The target is a hydrogenase expression/formation protein from Actinomycetes.

Target sequence: MCLGIPGQVVRMLEGYGNQLALVDVVGEQRKVNVGMLPEDVSLEPGDWIVIHMGFAMEKVDEAGAEKAMAGLEMMGRSRTADDD

Starting minibinder: SSELIEKMYIAVEEFLKTKDLSAVKRVLKSKKEAKDFVREFSKEYGVSEELAELLIKKIEKVSYEEALYLIIAFVSVHKKGRLDLFFIVLEDNQ

Modelled complex:
């Protein structure tokens, strides 16, 4: 299982063949590469993903996003997507 | 070698199904091996030395397991033909 930060898809970025998404990560919008996701997985605004080092590791449902968020809050530290 | 690259493709596929690094750890057992893999993969598939070095420098700054995640992403995004997009987020997430 990958340790990661939940993010909610805002939109796919134009001109990148649906491989870059704008994603809301705890109120901050970031570019995320979704190229690791299986080819049969599509992303729409509002979908949830788990992110590690700028890459989407998996698409999750709302329960999976809540689980990832709960884990992040227990850690109480900077997230991977908060790279500074 | 092409054998290492084939083993890595198999290991990456297993990771994507299981979310378990074990298969990848059996192929690349250290950050040194991860860096060597990047050089070999880049030579085989024509990834520029400049781009390969960017990934190698990032691997030097992260843990062994983080390096393996970067390699998985590198191989997966290359398989989709848009390795340029891999490097866009690599730079942004330093």
């Amino acid at each position: 299982m990958c340790l990661g930060i939940p993010g909610q898809v805002v939109r796919m970025l134009e001109g990148y063949g649906n491989q870059l998404a704008l994603v809301d990560v705890v109120g901050e919008q970031r570019k995320v590469n979704v190229g690791m996701l299986p080819e049969d997985v599509s992303l729409e605004p509002g979908d949830w993903i788990v992110i590690h080092m700028g890459f989407a590791m998996e698409k999750v449902d709302e329960a999976g996003a809540e689980k990832a968020m709960a884990g992040l809050e227990m850690m109480g530290r900077s997230r991977t997507a908060d790279d500074d | 070698s092409s054998e290492l690259i084939e083993k890595m493709y198999i290991a990456v596929e297993e990771f994507l199904k299981t979310k378990d690094l074990s298969a990848v750890k059996r192929v690349l057992k250290s950050k040194k091996e991860a860096k060597d893999f990047v050089r070999e993969f880049s030579k085989e598939y024509g990834v520029s030395e400049e781009l390969a070095e960017l990934l190698i420098k990032k691997i030097e700054k992260v843990s062994y397991e983080e390096a393996l995640y970067l390699i998985i992403a590198f191989v997966s995004v290359h398989k989709k033909g848009r390795l340029d997009l891999f490097f866009i987020v690599l730079e942004d997430n330093q």

All structures and binding outcomes here are computed predictions, and none has been measured experimentally.

## Variant 1: F15→M and K80→Y

The starting design is the first template, the design to which edits are applied. Its F15, in helix 1, rests on target M57. K80, in helix 5, lies against target G35 and hydrogen bonds to the backbone of G35 and L37.

For predicted binding, the pair is detrimental, and the template stays. M15 only grazes M57 and Y80 only grazes G35. The lost backbone bonds are a plausible cause, though either edit could be responsible.

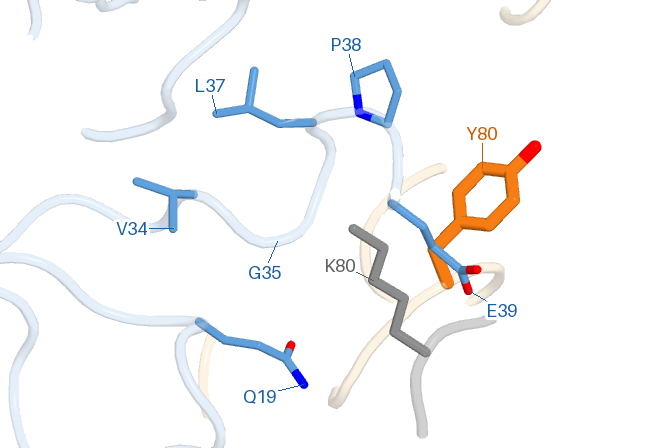
K80→Y near target G35 and L37, with the old side chain gray, the new one orange and target residues blue. Here and below, any dashes link polar atoms that lie close in one sampled model; the description keeps to bonds found in a majority of the models.

## Variant 2: L16→M

Binder L16, in helix 1, scarcely reaches target M36. The edit strengthens predicted binding, and this variant becomes the template.

M16 now packs against M36, probably because its longer, flexible side chain spans the gap. Binder L70 also picks up target F55, while a few contacts elsewhere lapse.

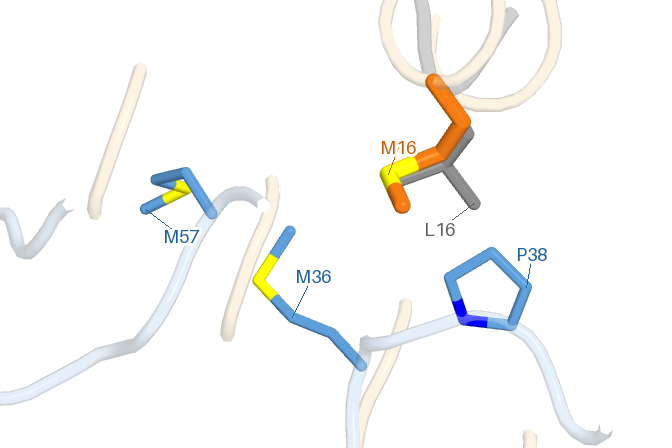
L16→M beside target M36, P38 and M57.

## Variant 3: F86→L

Binder F86, in helix 6, sits against target F55. With leucine here, the variant is predicted to fall far short of the template and is dropped.

No reliable bound pose emerges. Leucine is hydrophobic too, so the size or flat aromatic face of phenylalanine may be what matters.

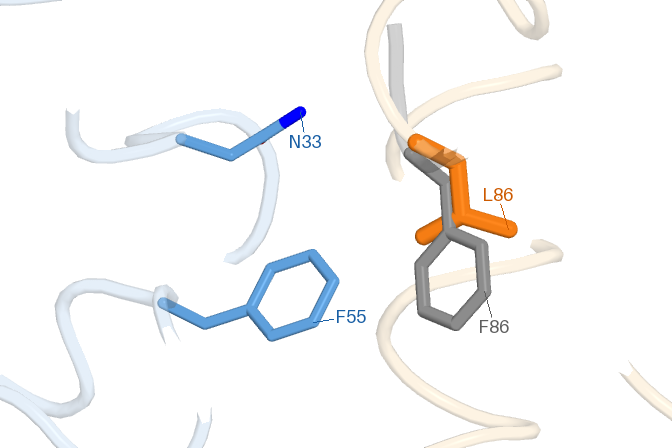
F86→L with target N33 and F55.

## Variant 4: R82→K

Binder R82, in the loop between helices 5 and 6, leans on target Q19. The lysine variant is expected to be a much weaker binder than the template and is set aside.

K82 keeps the charge and the Q19 contact. Binder Y69 loses target C2 and L70 loses F55, while helix 6 gains some packing. These shifts do not readily explain so large a drop.

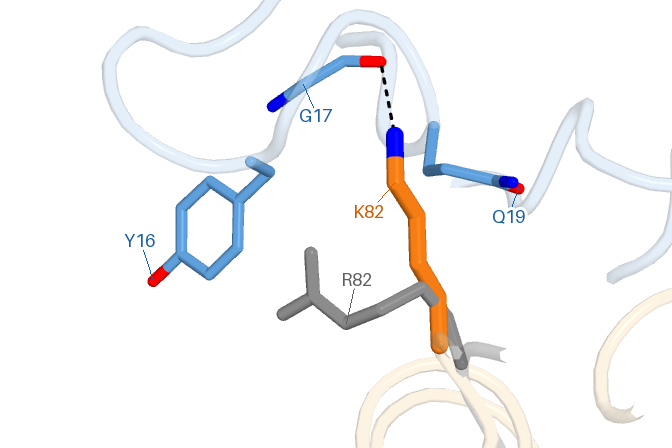
R82→K near target Y16, G17 and Q19.

## Variant 5: E66→Q and N93→S

Binder E66, in helix 5, packs on target M53. N93, in helix 6, brushes target K31, M53 and G54. As far as modelled binding goes, the pair is about neutral, and the template is unchanged.

Q66 still meets M53, and S93 just skims it. Neither the charge at 66 nor the amide at 93 appears essential.

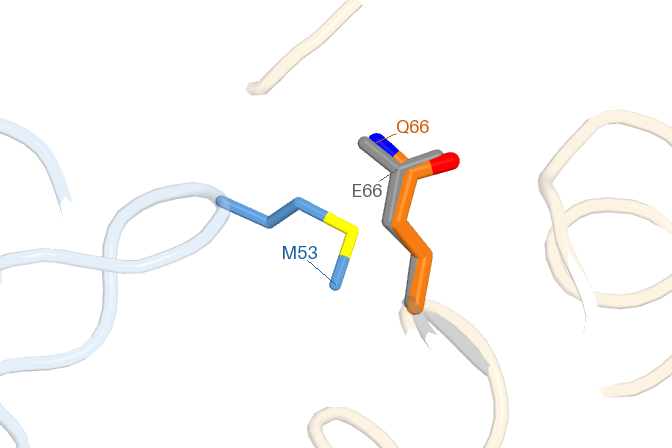
E66→Q beside target M53.

## Variant 6: L70→E

Binder L70, in helix 5, nestles against target M53 and F55. Glutamate sharply weakens predicted binding and is not kept.

The complex no longer has a dependable pose. The likely cost is burying a carboxylate against nonpolar side chains that cannot replace its water.

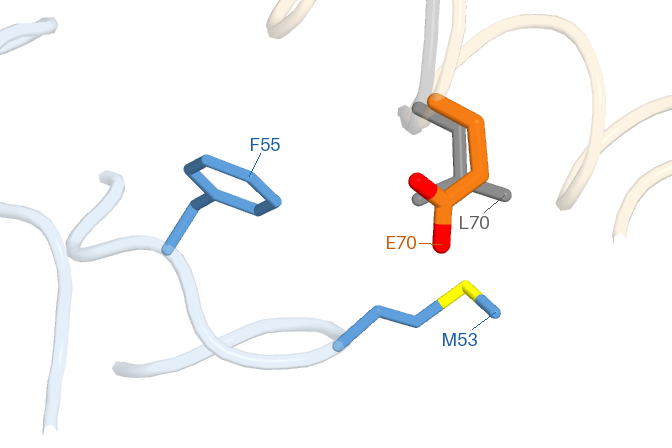
L70→E with target M53 and F55.

## Variant 7: S76→P and I88→M

Binder S76, in helix 5, contacts target M36. I88, in helix 6, has only glancing contact with target Y16, L20 and K31. Together, the edits outperform the template in predicted binding, and both carry forward.

P76 stays on M36, and M88 settles against Y16 and K31. Binder F15 gains M36, and V77 and K80 gain packing on target G35. Methionine's reach may help, as may proline reshaping the helix, but their shares cannot be separated.

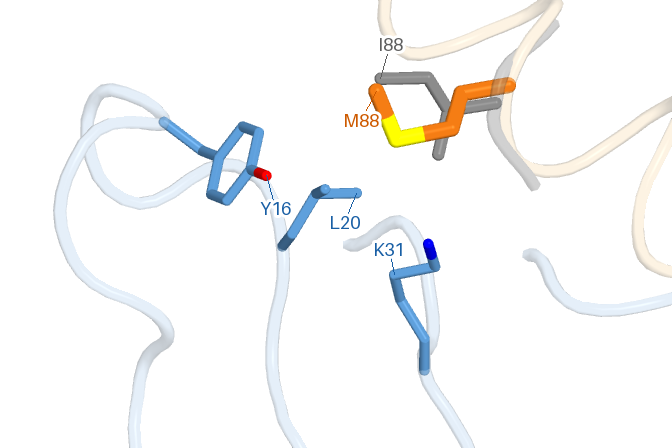
I88→M among target Y16, L20 and K31.

## Variant 8: K19→R and K80→R

Binder K19, in a loop, touches target E58. K80 packs on target Q19, G35 and E39 and bonds to the G35 and L37 backbone. Built from the template, this variant is the weaker binder in prediction and goes no further.

R19 keeps E58 and adds a hydrogen bond to the backbone of target M57. R80 retains the backbone bonds but loses the packing, and binder F15, V77 and M88 shed contacts. Lysine may fit position 80 more closely, although R19 could also contribute to the loss.

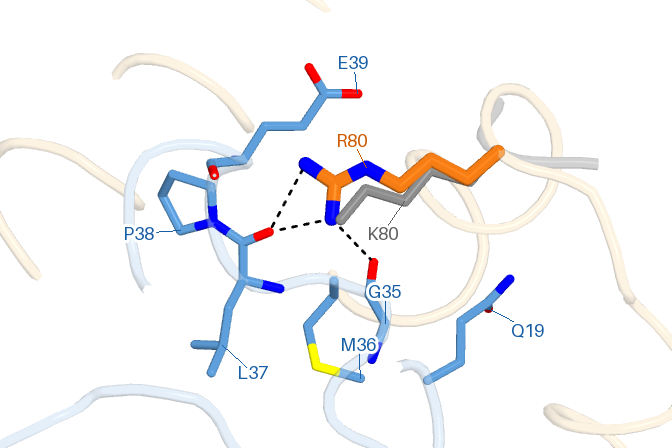
K80→R near target Q19, G35, L37 and E39.

## Variant 9: Y69→F and A73→E

In binder helix 5, Y69 lies against target C2, H52 and M57, and A73 against F55. For computed binding, these edits are severely detrimental, so neither is retained.

F69 leaves C2 and adds target M53 and F55, while E73 touches M36 and F55. Binder L70 loses F55. A bulky charge on this nonpolar patch is a likely problem, but the missing tyrosine hydroxyl may matter too.

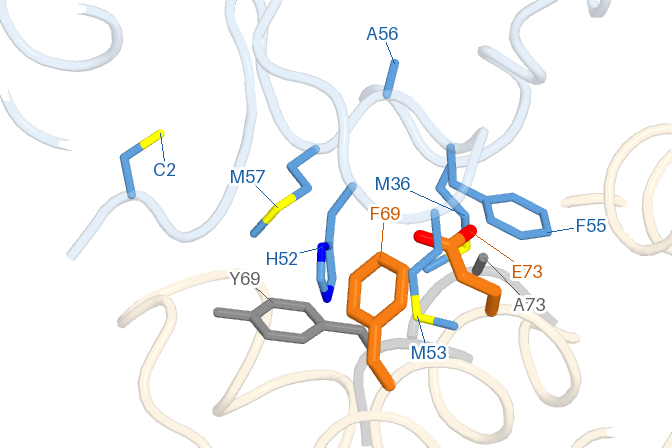
Y69→F and A73→E with target C2, M36, H52, F55 and M57.

## Variant 10: V89→N and D92→E

In binder helix 6, V89 packs on target N33, G54 and F55, and D92 forms a salt bridge with target K31. The edits weaken modelled binding, and the template stands.

N89 hydrogen bonds to the N33 and G54 backbone, and E92 preserves the salt bridge, but binder M88 loses K31. The new bonds may not repay the cost of burying an amide, or the longer glutamate may disturb its neighbours.

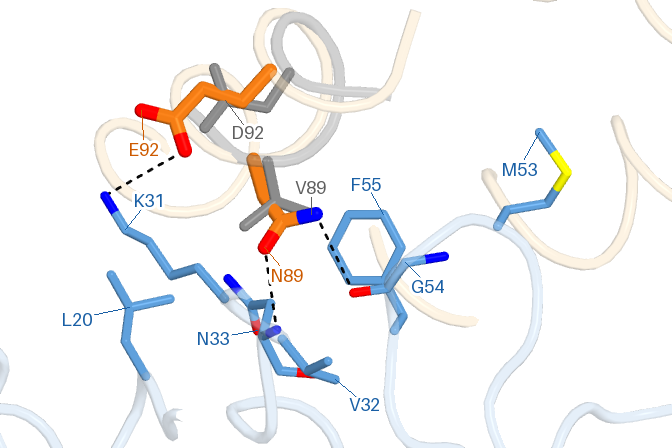
V89→N and D92→E near target K31, N33, G54 and F55.

## Variant 11: V77→R

Binder V77, in helix 5, sits on target G35. The arginine variant is predicted to underperform the template by a wide margin and is discarded.

R77 hydrogen bonds to target Q19 and the G35 backbone, yet binder F15 and P76 both come off target M36, and M88 leaves K31. Glycine allows a close approach, which a large side chain probably disrupts.

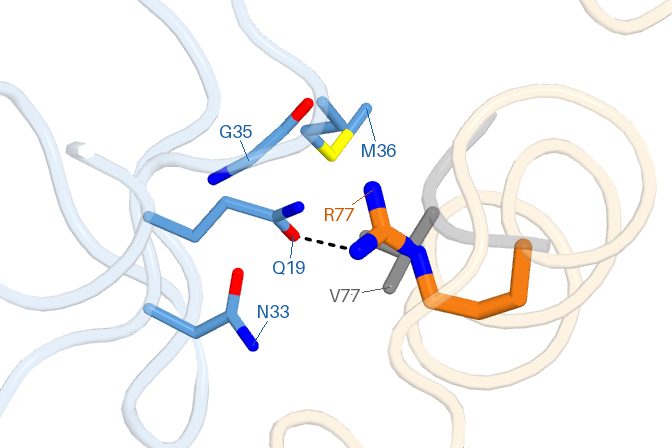
V77→R with target Q19, G35 and M36.

## Variant 12: E66→D

Binder E66 now touches target C2 and M53. The aspartate variant is expected to bind about as well as the template, which remains in place.

D66 keeps M53 and trades C2 for a hydrogen bond to target H52, while binder F15 and L70 lose some packing. As with glutamine, the position seems tolerant of polar alternatives.

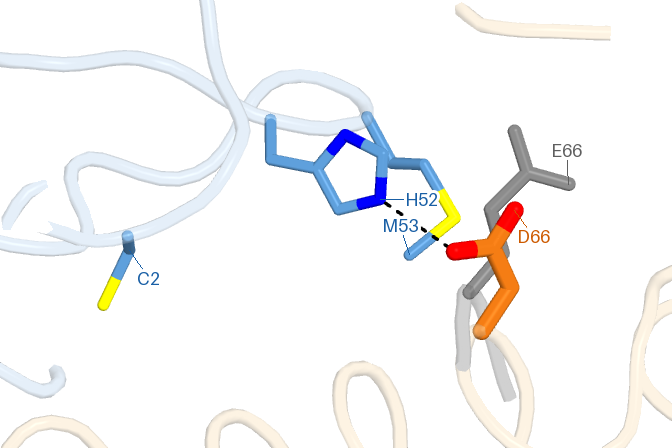
E66→D beside target C2, H52 and M53.

## Variant 13: Y69→M

Binder Y69 spans target C2, H52 and M57. In the prediction, methionine here is highly detrimental to binding, and it is not adopted.

M69 reaches the same residues, but binder F15 loses target M36 and M57, and M88 loses K31. Tyrosine's rigid ring and hydroxyl may support the surrounding fit in a way a flexible chain cannot.

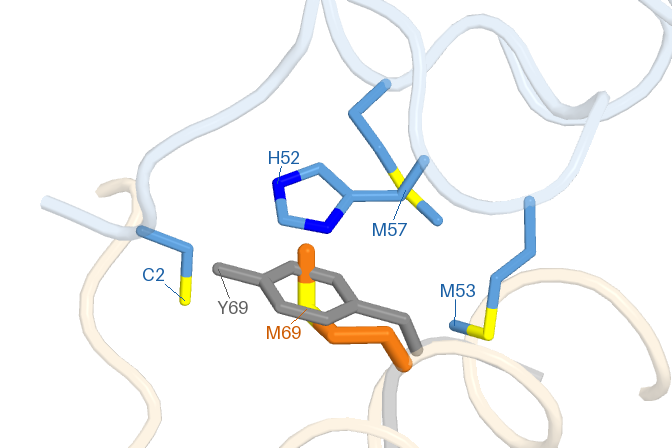
Y69→M among target C2, H52 and M57.

## Variant 14: I72→T and K80→D

Binder I72, in helix 5, grazes target M36 and M57. K80 grips the target loop around G35, L37 and E39. These edits greatly weaken computed binding and are left behind.

T72 barely meets M36, and D80 has no stable target contact. New bonds from binder Y69 to the target H52 and F55 backbone do not compensate. Aspartate is short, cannot donate lysine's hydrogen bonds and may repel E39, making it the likelier cause, though it is not tested alone.

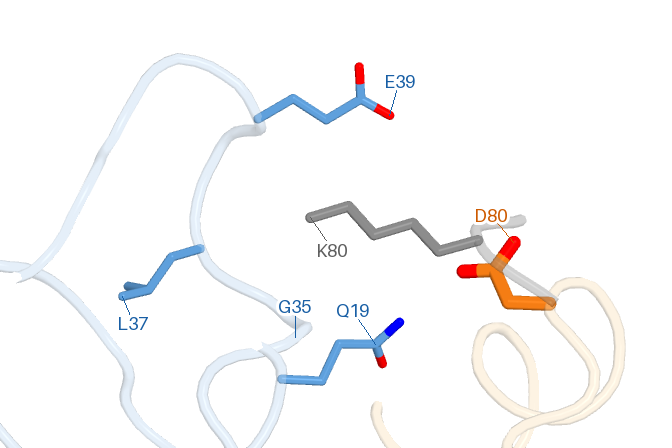
K80→D near target Q19, G35, L37 and E39.

## Variant 15: P76→D

Binder P76 rests on target M36. With aspartate, the variant underperforms the template in modelled binding, so proline stays.

D76 still touches M36, but binder F15 loses it, L70 loses target F55 and V77 loses G35. A charge probably suits the methionine surface poorly, and proline's backbone constraint may also be missed.

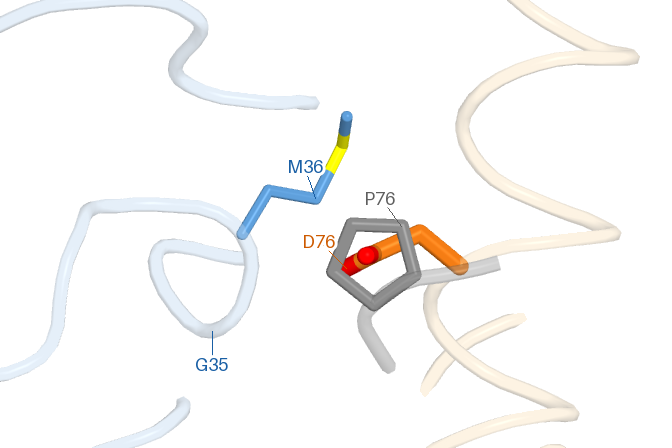
P76→D beside target G35 and M36.

## Variant 16: F86→D

Binder F86 packs against target F55. The aspartate variant is predicted to be a far weaker binder than the template and is not taken forward.

As with leucine, no trustworthy pose is found. Since nonpolar and charged replacements both fare badly, the aromatic ring itself seems important, whether for meeting F55 or for supporting the binder's fold.

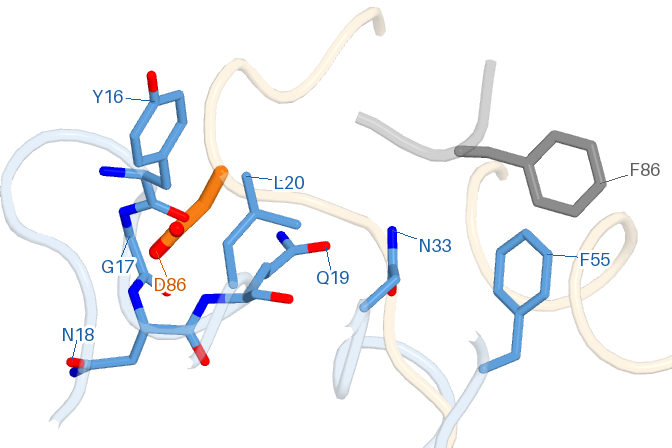
F86→D laid onto the template's pose, near target Q19, L20, N33 and F55.

## Final design

The best design is variant 7, carrying L16→M, S76→P and I88→M. It is predicted to bind far better than the starting design, with a confidently modelled interface.

Final sequence: SSELIEKMYIAVEEFMKTKDLSAVKRVLKSKKEAKDFVREFSKEYGVSEELAELLIKKIEKVSYEEALYLIIAFVPVHKKGRLDLFFMVLEDNQ

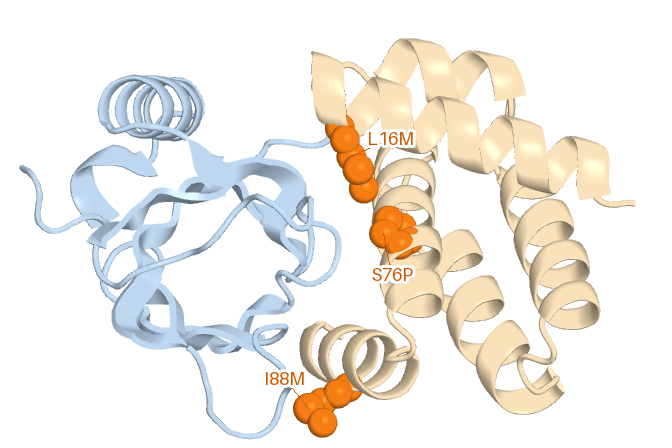
The final complex, with the target pale blue, the binder pale orange and side chains that differ from the start as orange spheres.

## What the target wants

The predictions favor nonpolar packing from helices 5 and 6 on target M53, F55 and M57. That means leucine at binder position 70, phenylalanine at 86 and tyrosine at 69, probably with a small residue at 73 and valine at 89. Target M36 is well served by methionine at 16, supported by F15. Proline at 76 and methionine at 88 are favored as a pair.

Along the target's G35 loop, the predictions prefer compact valine at 77 and lysine at 80 for backbone hydrogen bonds. Arginine at 82 is strongly preferred to lysine. D92 supplies a salt bridge to target K31, while position 66 accepts several polar side chains.

The changes to avoid are acids against the nonpolar surface, bulk at 77 and loss of the aromatic rings at 69 and 86. Extra hydrogen bonds do not improve predicted binding in these variants when the surrounding packing loosens.